The surface covered by this nanobody ran across helices, short strands and loops of a beta-lactamase-inhibitor-like PepSY-like domain-containing protein from a Bacteroidales bacterium. It offered a hydrophobic patch bordered by acidic side chains and exposed backbone. The structures were modeled and the outcomes computed, so every effect on binding is a prediction.

Target: MKKLFSIILLAVCLLVGSQTSDARQLSRQDIPEFVKAFNQQLPQSVGNGMKLQKVELANGGSVFQCVFSLDPSVLGTTSGELISEFSKLSREDRKELFGAEINELRALVPIPVKILISFPDGKSFVVKTDDL

Starting nanobody: QVQLVESGGGLVQAGGSLRLSCAASRRTVYILAMAWFRQAPGKEREFVAKIFWASGATTYGDSVKGRFTISRDKGKNTVYLQMDSLKPEDTAVYYCAAMSLWPDSSVGDGGLYWGQGTQVTVSS

Here is the predicted structure of the unmutated complex.
Amino acid sequence: MKKLFSIILLAVCLLVGSQTSDARQLSRQDIPEFVKAFNQQLPQSVGNGMKLQKVELANGGSVFQCVFSLDPSVLGTTSGELISEFSKLSREDRKELFGAEINELRALVPIPVKILISFPDGKSFVVKTDDL
Amino acid sequence: QVQLVESGGGLVQAGGSLRLSCAASRRTVYILAMAWFRQAPGKEREFVAKIFWASGATTYGDSVKGRFTISRDKGKNTVYLQMDSLKPEDTAVYYCAAMSLWPDSSVGDGGLYWGQGTQVTVSS
């Protein structure tokens, strides 16, 4: 997904002056500043009714969480129908939808990456990524 | 890039049946749902039916409920529209459409990928 990759690349470019950006994995101590730089470019539209809203350190700093929002009305549907559809995705489907993006983030951040999708009605869905 | 190829259109008498097919080929993006729309001459494009790819959940336009059935074959990457009890007002070009969460630059009108259309003509 070229838009998400462009946002990631821009956040890395904002860290160029840190002397740690030889384009390998970030050190754990650099993650908070990367999160700050990444969030400076957000929110951004990344798909059909989907925005990357923010990234954050979650679970006491042990998880790098990407928070997307998805507007079901843009897709002509409801949050309930989308949650039902996402819950039925096979491993192969989830790999096709999110695998490249997850792998790009894992190559950069040295802690687990999680994806949360939020909806305007307050519901949310966590994409299963541990088998990807 | 998503390519949608419709087939199965033709001429049929009122009360008859037709089955449309739409194969998704050479796709480079995951298709979340597929749909059928139709457009009669001088009229706006009208939603006919939608099916979510993984769950199989369906939605129908009011004018076709009870007469048309959308289905899919995941192994063939194909969606079908079974049209029964056809009426002259069902005469239209029928378009296959696909929805992706992550569309590429080849996406068309309304953020959907579109097939070329297939003509259905229902005579009285």

Numbering is sequential along each chain. Substitutions were all in the binder, and contact partners belong to the target. At the start, CDR1 lay by the target's Glu96, CDR2 against the helix bearing Glu85, and CDR3 in the hydrophobic patch. Each round began from the best design so far, the parent.

Round 1 changed phenylalanine 52 to histidine and serine 55 to lysine. Phe52 had rested against Thr77, Glu81, Leu82 and Glu85, and Ser55 had hydrogen-bonded to Glu85. With this pair, predicted binding came out far weaker than for the parent. No reliable pose emerged; either a more polar ring or the missing hydroxyl could have been responsible.

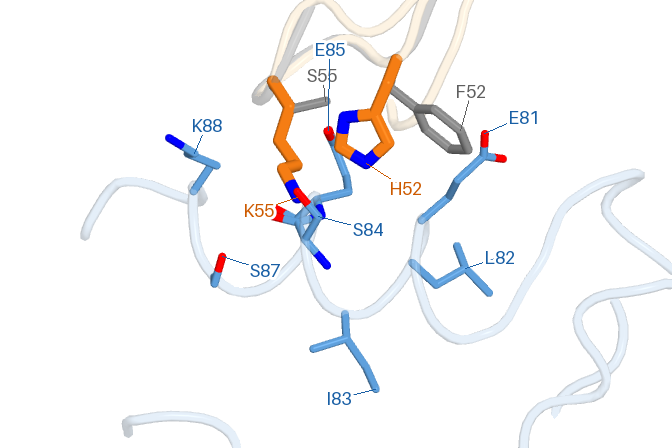
Phenylalanine 52 to histidine and serine 55 to lysine, overlaid on the parent's pose near Glu81 and Glu85, with old side chains gray, new ones orange and target residues blue. Dashes in these pictures mark polar contacts in a single prediction; the text goes by what most predictions agree on, which may be fewer bonds.

Round 2 changed phenylalanine 52 to leucine, at the same site, and serine 100 to proline, where the backbone had bonded to Asn48. The pair was a large predicted loss for binding. The complex could not be modeled with confidence. Leucine offers less surface and proline restricts the backbone, but their effects were not separable here.

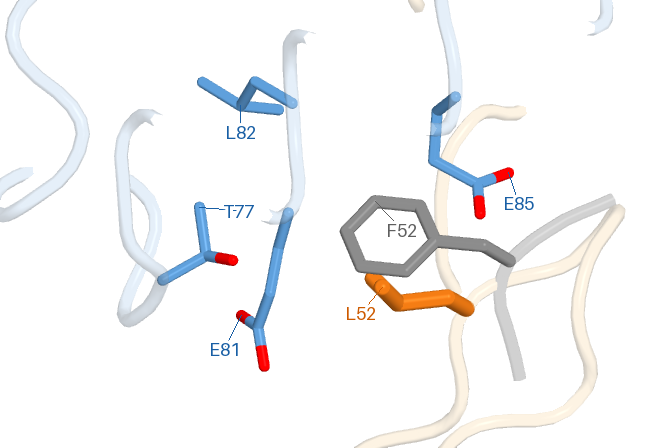
Phenylalanine 52 to leucine beside the target's Thr77, Glu81, Leu82 and Glu85.

Round 3 changed leucine 112 to asparagine, at a CDR3 position with no lasting target contact. The variant was predicted to bind more tightly than the parent, and replaced it. Asn112 made no lasting contact either, so the interface did not explain the gain; an effect on the loop's shape was possible.

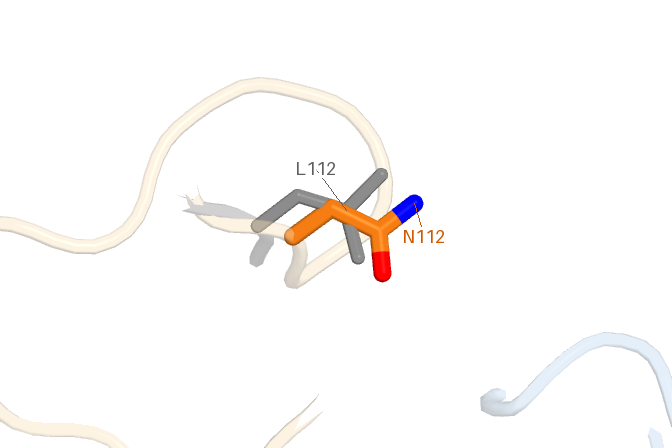
Leucine 112 to asparagine, with no target residue near enough to draw.

Round 4 changed phenylalanine 52 to methionine, serine 55 to threonine, methionine 99 to glutamate and proline 103 to glycine. The first two had gripped the Glu85 helix, Met99 had touched Leu75, and Pro103 had lain against Gly47 and Asn48. With these, modeled binding came out far weaker. The pose was uncertain, and no single substitution could be blamed.

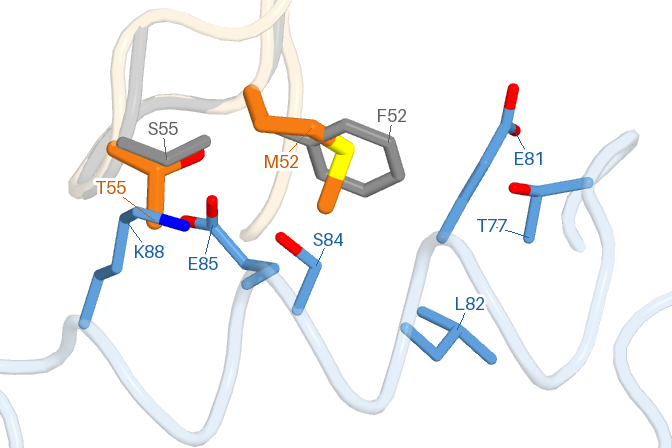
Phenylalanine 52 to methionine and serine 55 to threonine, overlaid on the parent's pose near Leu82, Glu85 and Lys88.

Round 5 changed serine 100 to tyrosine, leucine 101 to tyrosine, proline 103 to alanine and glycine 111 to glutamate. Ser100 and Gly111 had made backbone bonds to Asn48, Pro103 had met Gly47 and Asn48, and Leu101 had nestled among Met50, Leu70 and Leu97. The set was a predicted loss. Tyr100 kept its bond, but Ala103 only grazed Asn48 and Glu111 lost contact. Tyr101 touched Phe86 and Leu97 but not Met50 or Leu70, suggesting a poorer fit in the patch.

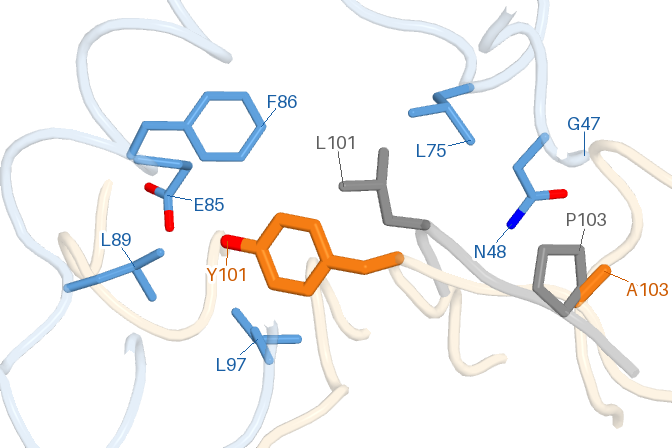
Leucine 101 to tyrosine and proline 103 to alanine among the target's Gly47, Asn48, Phe86 and Leu97.

Round 6 changed threonine 59 to histidine, where the threonine had only brushed Glu81. This variant was computed to bind far less tightly than the parent. His59 lay against Glu81 and hydrogen-bonded to it, while the binder's Ala54 lost Leu89 and Pro103 lost Gly47. These small shifts hardly explained so large a drop.

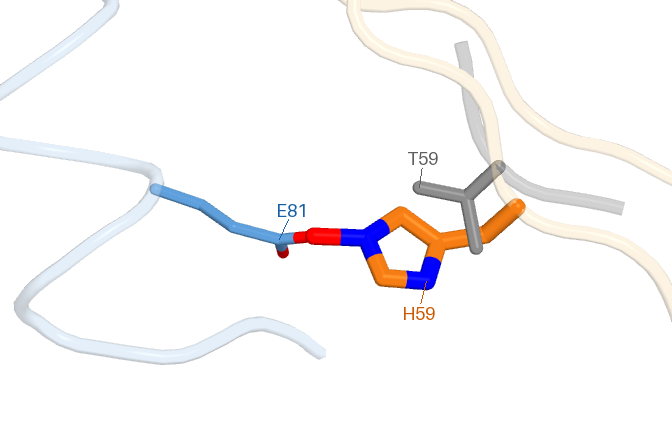
Threonine 59 to histidine beside the target's Glu81.

Round 7 changed tryptophan 53 to arginine and proline 103 to tyrosine. Trp53 had bonded to Glu85 through its backbone, and Pro103 had sat on Gly47 and Asn48. With both, predicted binding came out stronger, and the variant became the parent. Arg53 kept the backbone bond and added a salt bridge to Asp93. Tyr103 spread along Ser45 to Asn48, hydrogen-bonded to Ser45 and paired backbones with Met1 and Val46. Charge matching, broader strand coverage or both may have helped.

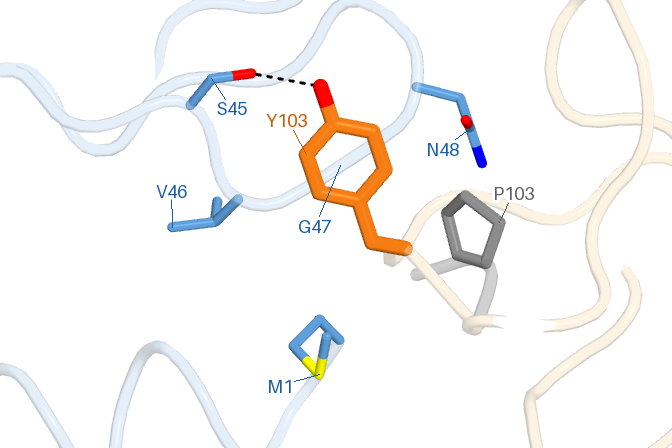
Proline 103 to tyrosine along the target's Met1, Ser45, Val46, Gly47 and Asn48.

Round 8 changed leucine 32 to glutamine, phenylalanine 52 to lysine, arginine 53 to serine and leucine 101 to phenylalanine. Leu32 and Phe52 had leaned on Glu85, Arg53 had paired with Asp93, and Leu101 had occupied the patch. The combination was a large modeled loss. It gave no dependable pose, perhaps because several supports were disturbed at once.

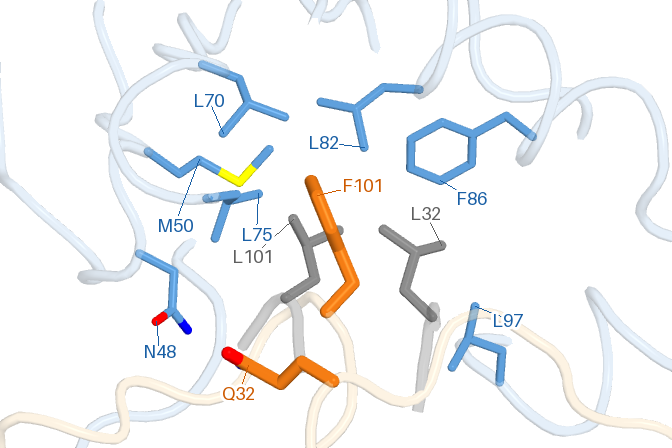
Leucine 101 to phenylalanine and leucine 32 to glutamine near the target's Met50, Leu70, Leu75 and Leu97.

Round 9 changed serine 55 to threonine, threonine 59 to histidine, methionine 99 to glutamate and serine 105 to aspartate. Ser55 had bonded to Glu85, Thr59 by now bonded to Glu81, Met99 had touched Leu75, and Ser105 had lacked a steady partner. The variant was predicted to bind more tightly, and all four were carried forward. Thr55 kept the Glu85 bonds and lay against Ser84, Glu85 and Lys88. His59 engaged Glu81, Glu99 scarcely reached Leu75, and Asp105 bonded to the backbone of Met1. None could be credited alone. Histidine 59 had fared badly in round 6, so its effect seemed to depend on context, or was outweighed here.

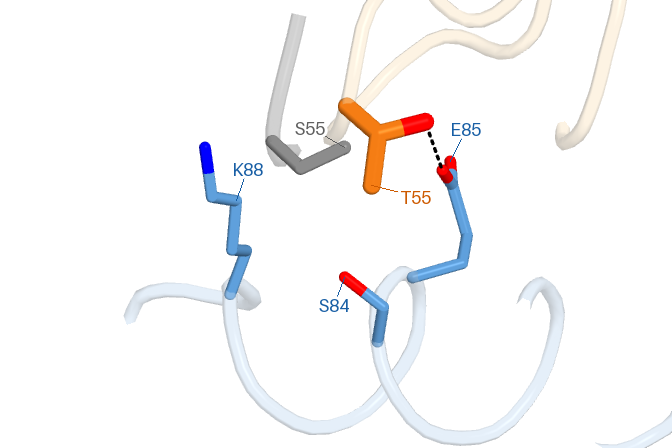
Serine 55 to threonine beside the target's Ser84, Glu85 and Lys88.

Round 10 changed glutamate 99 to aspartate and tyrosine 103 to histidine. Glu99 had grazed Leu75, and Tyr103 had covered Ser45, Val46 and Gly47. With this pair, computed binding came out weaker. Asp99 stayed marginal, while His103 kept the backbone bonds and added one to Lys3 but no longer covered Ser45. The smaller ring may have cost useful packing, though it was not tested alone.

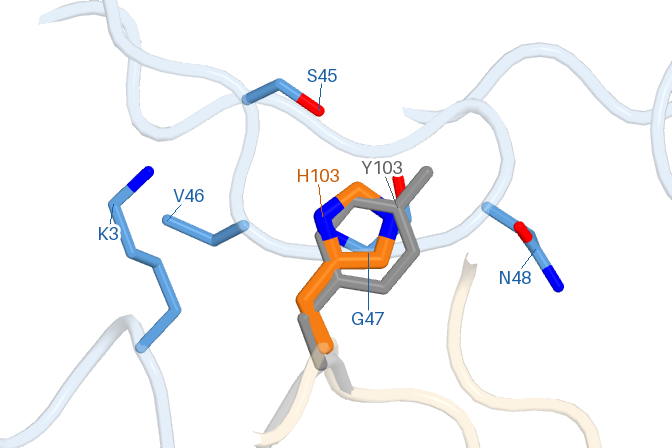
Tyrosine 103 to histidine near the target's Lys3, Ser45, Val46 and Gly47.

Round 11 changed phenylalanine 52 to glycine, removing a ring that had rested on Thr77 and Glu85. The substitution was a large predicted loss, and no trustworthy pose remained. Glycine probably left a gap against the helix and loosened CDR2.

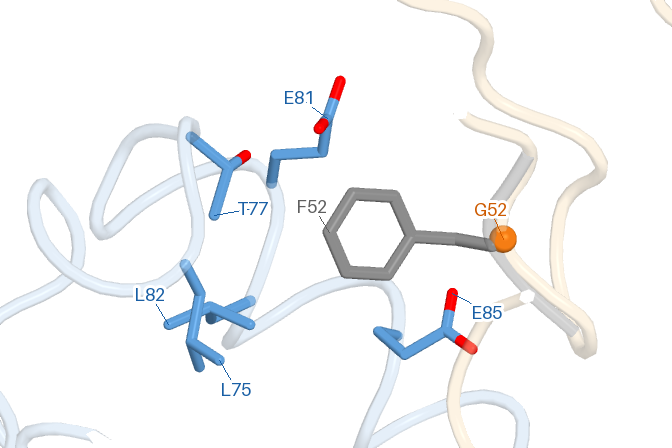
Phenylalanine 52 to glycine, overlaid on the parent's pose near Thr77, Leu82 and Glu85.

Round 12 changed alanine 54 to phenylalanine, serine 100 to asparagine, leucine 101 to arginine and tyrosine 103 to isoleucine. Ala54 had sat against Glu85, Ser100 had skimmed Asn48, Leu101 had contacted Met50, Leu70, Phe86, Leu97 and Phe98, and Tyr103 had lined the strand. The variant was modeled as binding far less tightly, with no settled pose. Placing a charge in the hydrophobic patch was one plausible cause among several.

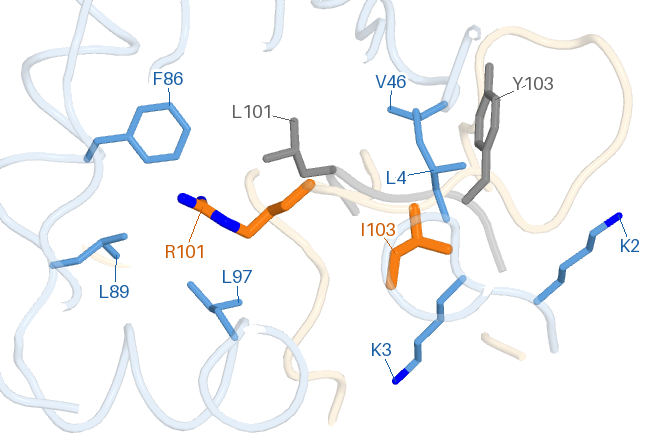
Leucine 101 to arginine and tyrosine 103 to isoleucine near the target's Val46, Phe86 and Leu97.

Round 13 changed arginine 27 to histidine, tyrosine 30 to tryptophan, leucine 101 to arginine and glycine 110 to isoleucine. Arg27 had formed a salt bridge with Glu96, Tyr30 had rested on Leu89, Asp93, Glu96 and Leu97, Leu101 had filled the patch, and Gly110 had bonded to Asn48. With these, predicted binding came out far weaker, and placement was again unreliable. Arg101 was a recurring suspect, although the CDR1 changes or the bulk at 110 could also have mattered.

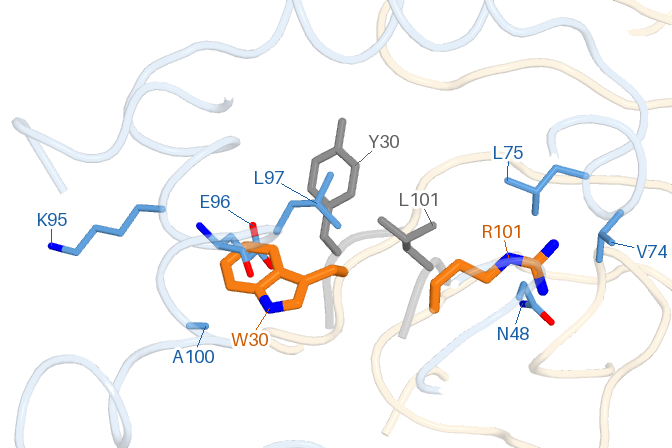
Leucine 101 to arginine and tyrosine 30 to tryptophan, overlaid on the parent's pose near Asn48, Glu96 and Leu97.

Round 14 changed glycine 111 to serine, at a position by then only just touching Asn48. The substitution was predicted to be about binding-neutral, and the parent stayed. Ser111 made the same faint contact, suggesting room for a small side chain.

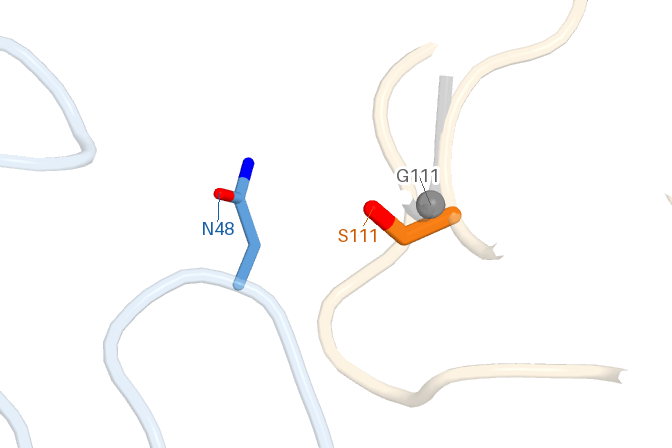
Glycine 111 to serine beside the target's Asn48.

Round 15 changed phenylalanine 52 to leucine, this time alone, where the ring had met Thr77 and Glu85. The variant was computed to bind far less tightly. Leu52 kept only Glu85. Although the binder's Arg53 regained Asp93, its Arg27 lost Glu96 and Tyr30 lost Leu89 and Asp93. Hydrophobicity alone seemed insufficient; the broad, flat ring may have helped seat both loops.

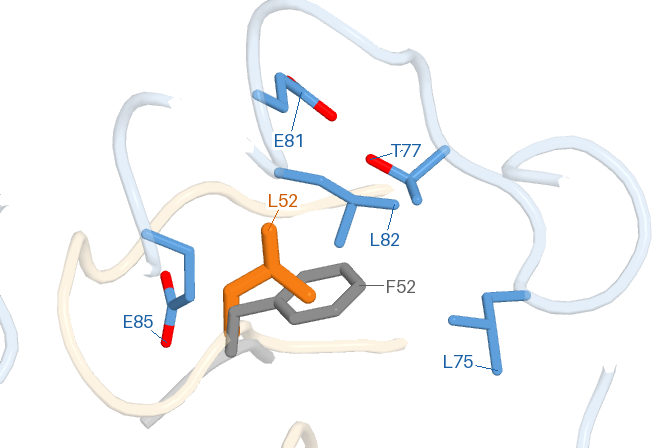
Phenylalanine 52 to leucine near the target's Leu75, Thr77, Leu82 and Glu85.

Round 16 changed histidine 59 to arginine, where the histidine had lain against Glu81 and hydrogen-bonded to it. With arginine, predicted binding came out far weaker. Arg59 formed a salt bridge with Glu81, but neither it nor the binder's Ala57 packed against that residue any longer. An exposed ion pair may have been poor compensation, though the contacts did not fully explain the drop.

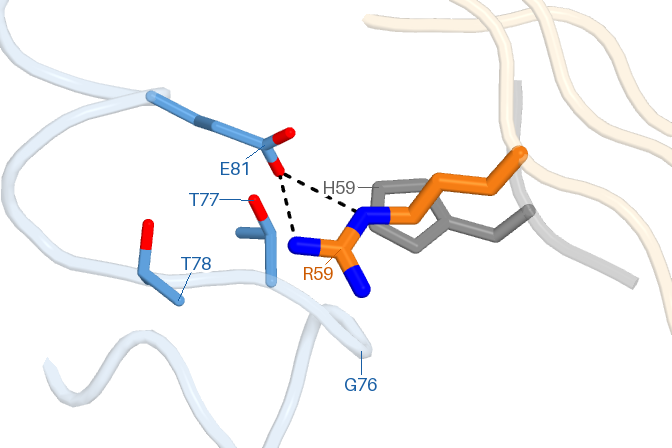
Histidine 59 to arginine near the target's Thr77, Thr78 and Glu81.

The best design came from round 9 and was predicted to bind far better than the start, with a confidently modeled interface. It carried Arg53, Thr55, His59, Glu99, Tyr103, Asp105 and Asn112.

Final nanobody: QVQLVESGGGLVQAGGSLRLSCAASRRTVYILAMAWFRQAPGKEREFVAKIFRATGATHYGDSVKGRFTISRDKGKNTVYLQMDSLKPEDTAVYYCAAESLWYDDSVGDGGNYWGQGTQVTVSS

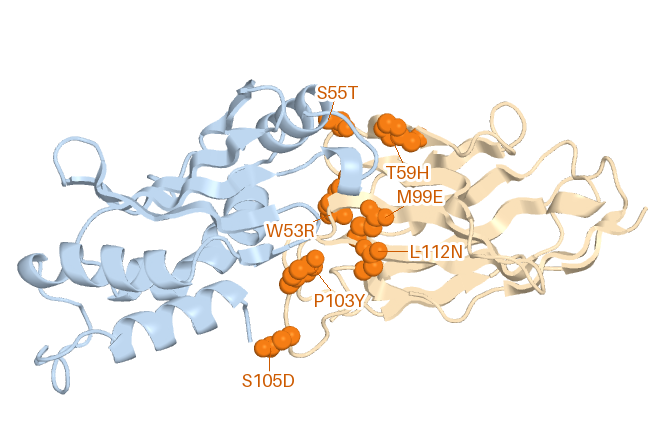
The whole final complex, with the target pale blue, the binder pale orange and side chains that differ from the start as orange spheres.

The predictions favored a binder that filled the target's hydrophobic patch and hydrogen-bonded along its edges. The binder's Leu101 and Trp102 covered Met50, Phe68, Leu70, Phe86, Leu97 and Phe98. Every variant with an aromatic or charged residue at 101 fared worse, always alongside other changes, while Trp102 went untested. Tyr103 lined the strand at Ser45 to Gly47, Asp105 met Met1, and backbone bonds held Asn48.

In CDR2, the clearest preference was phenylalanine at 52, against the target's Thr77 and Glu85. Beside it, the models favored backbone bonds to Glu85 from 53 to 55 and a small hydroxyl side chain at 55. Histidine at 59 suited Glu81 only in the later setting, and the Arg53 bridge to Asp93 did not persist in the final model. In CDR1, Arg27 and Tyr30 held the edge around the target's Glu96. The predictions argued against shrinking residue 52, putting charge into the patch, or assuming that a new salt bridge to the acidic rim would improve binding.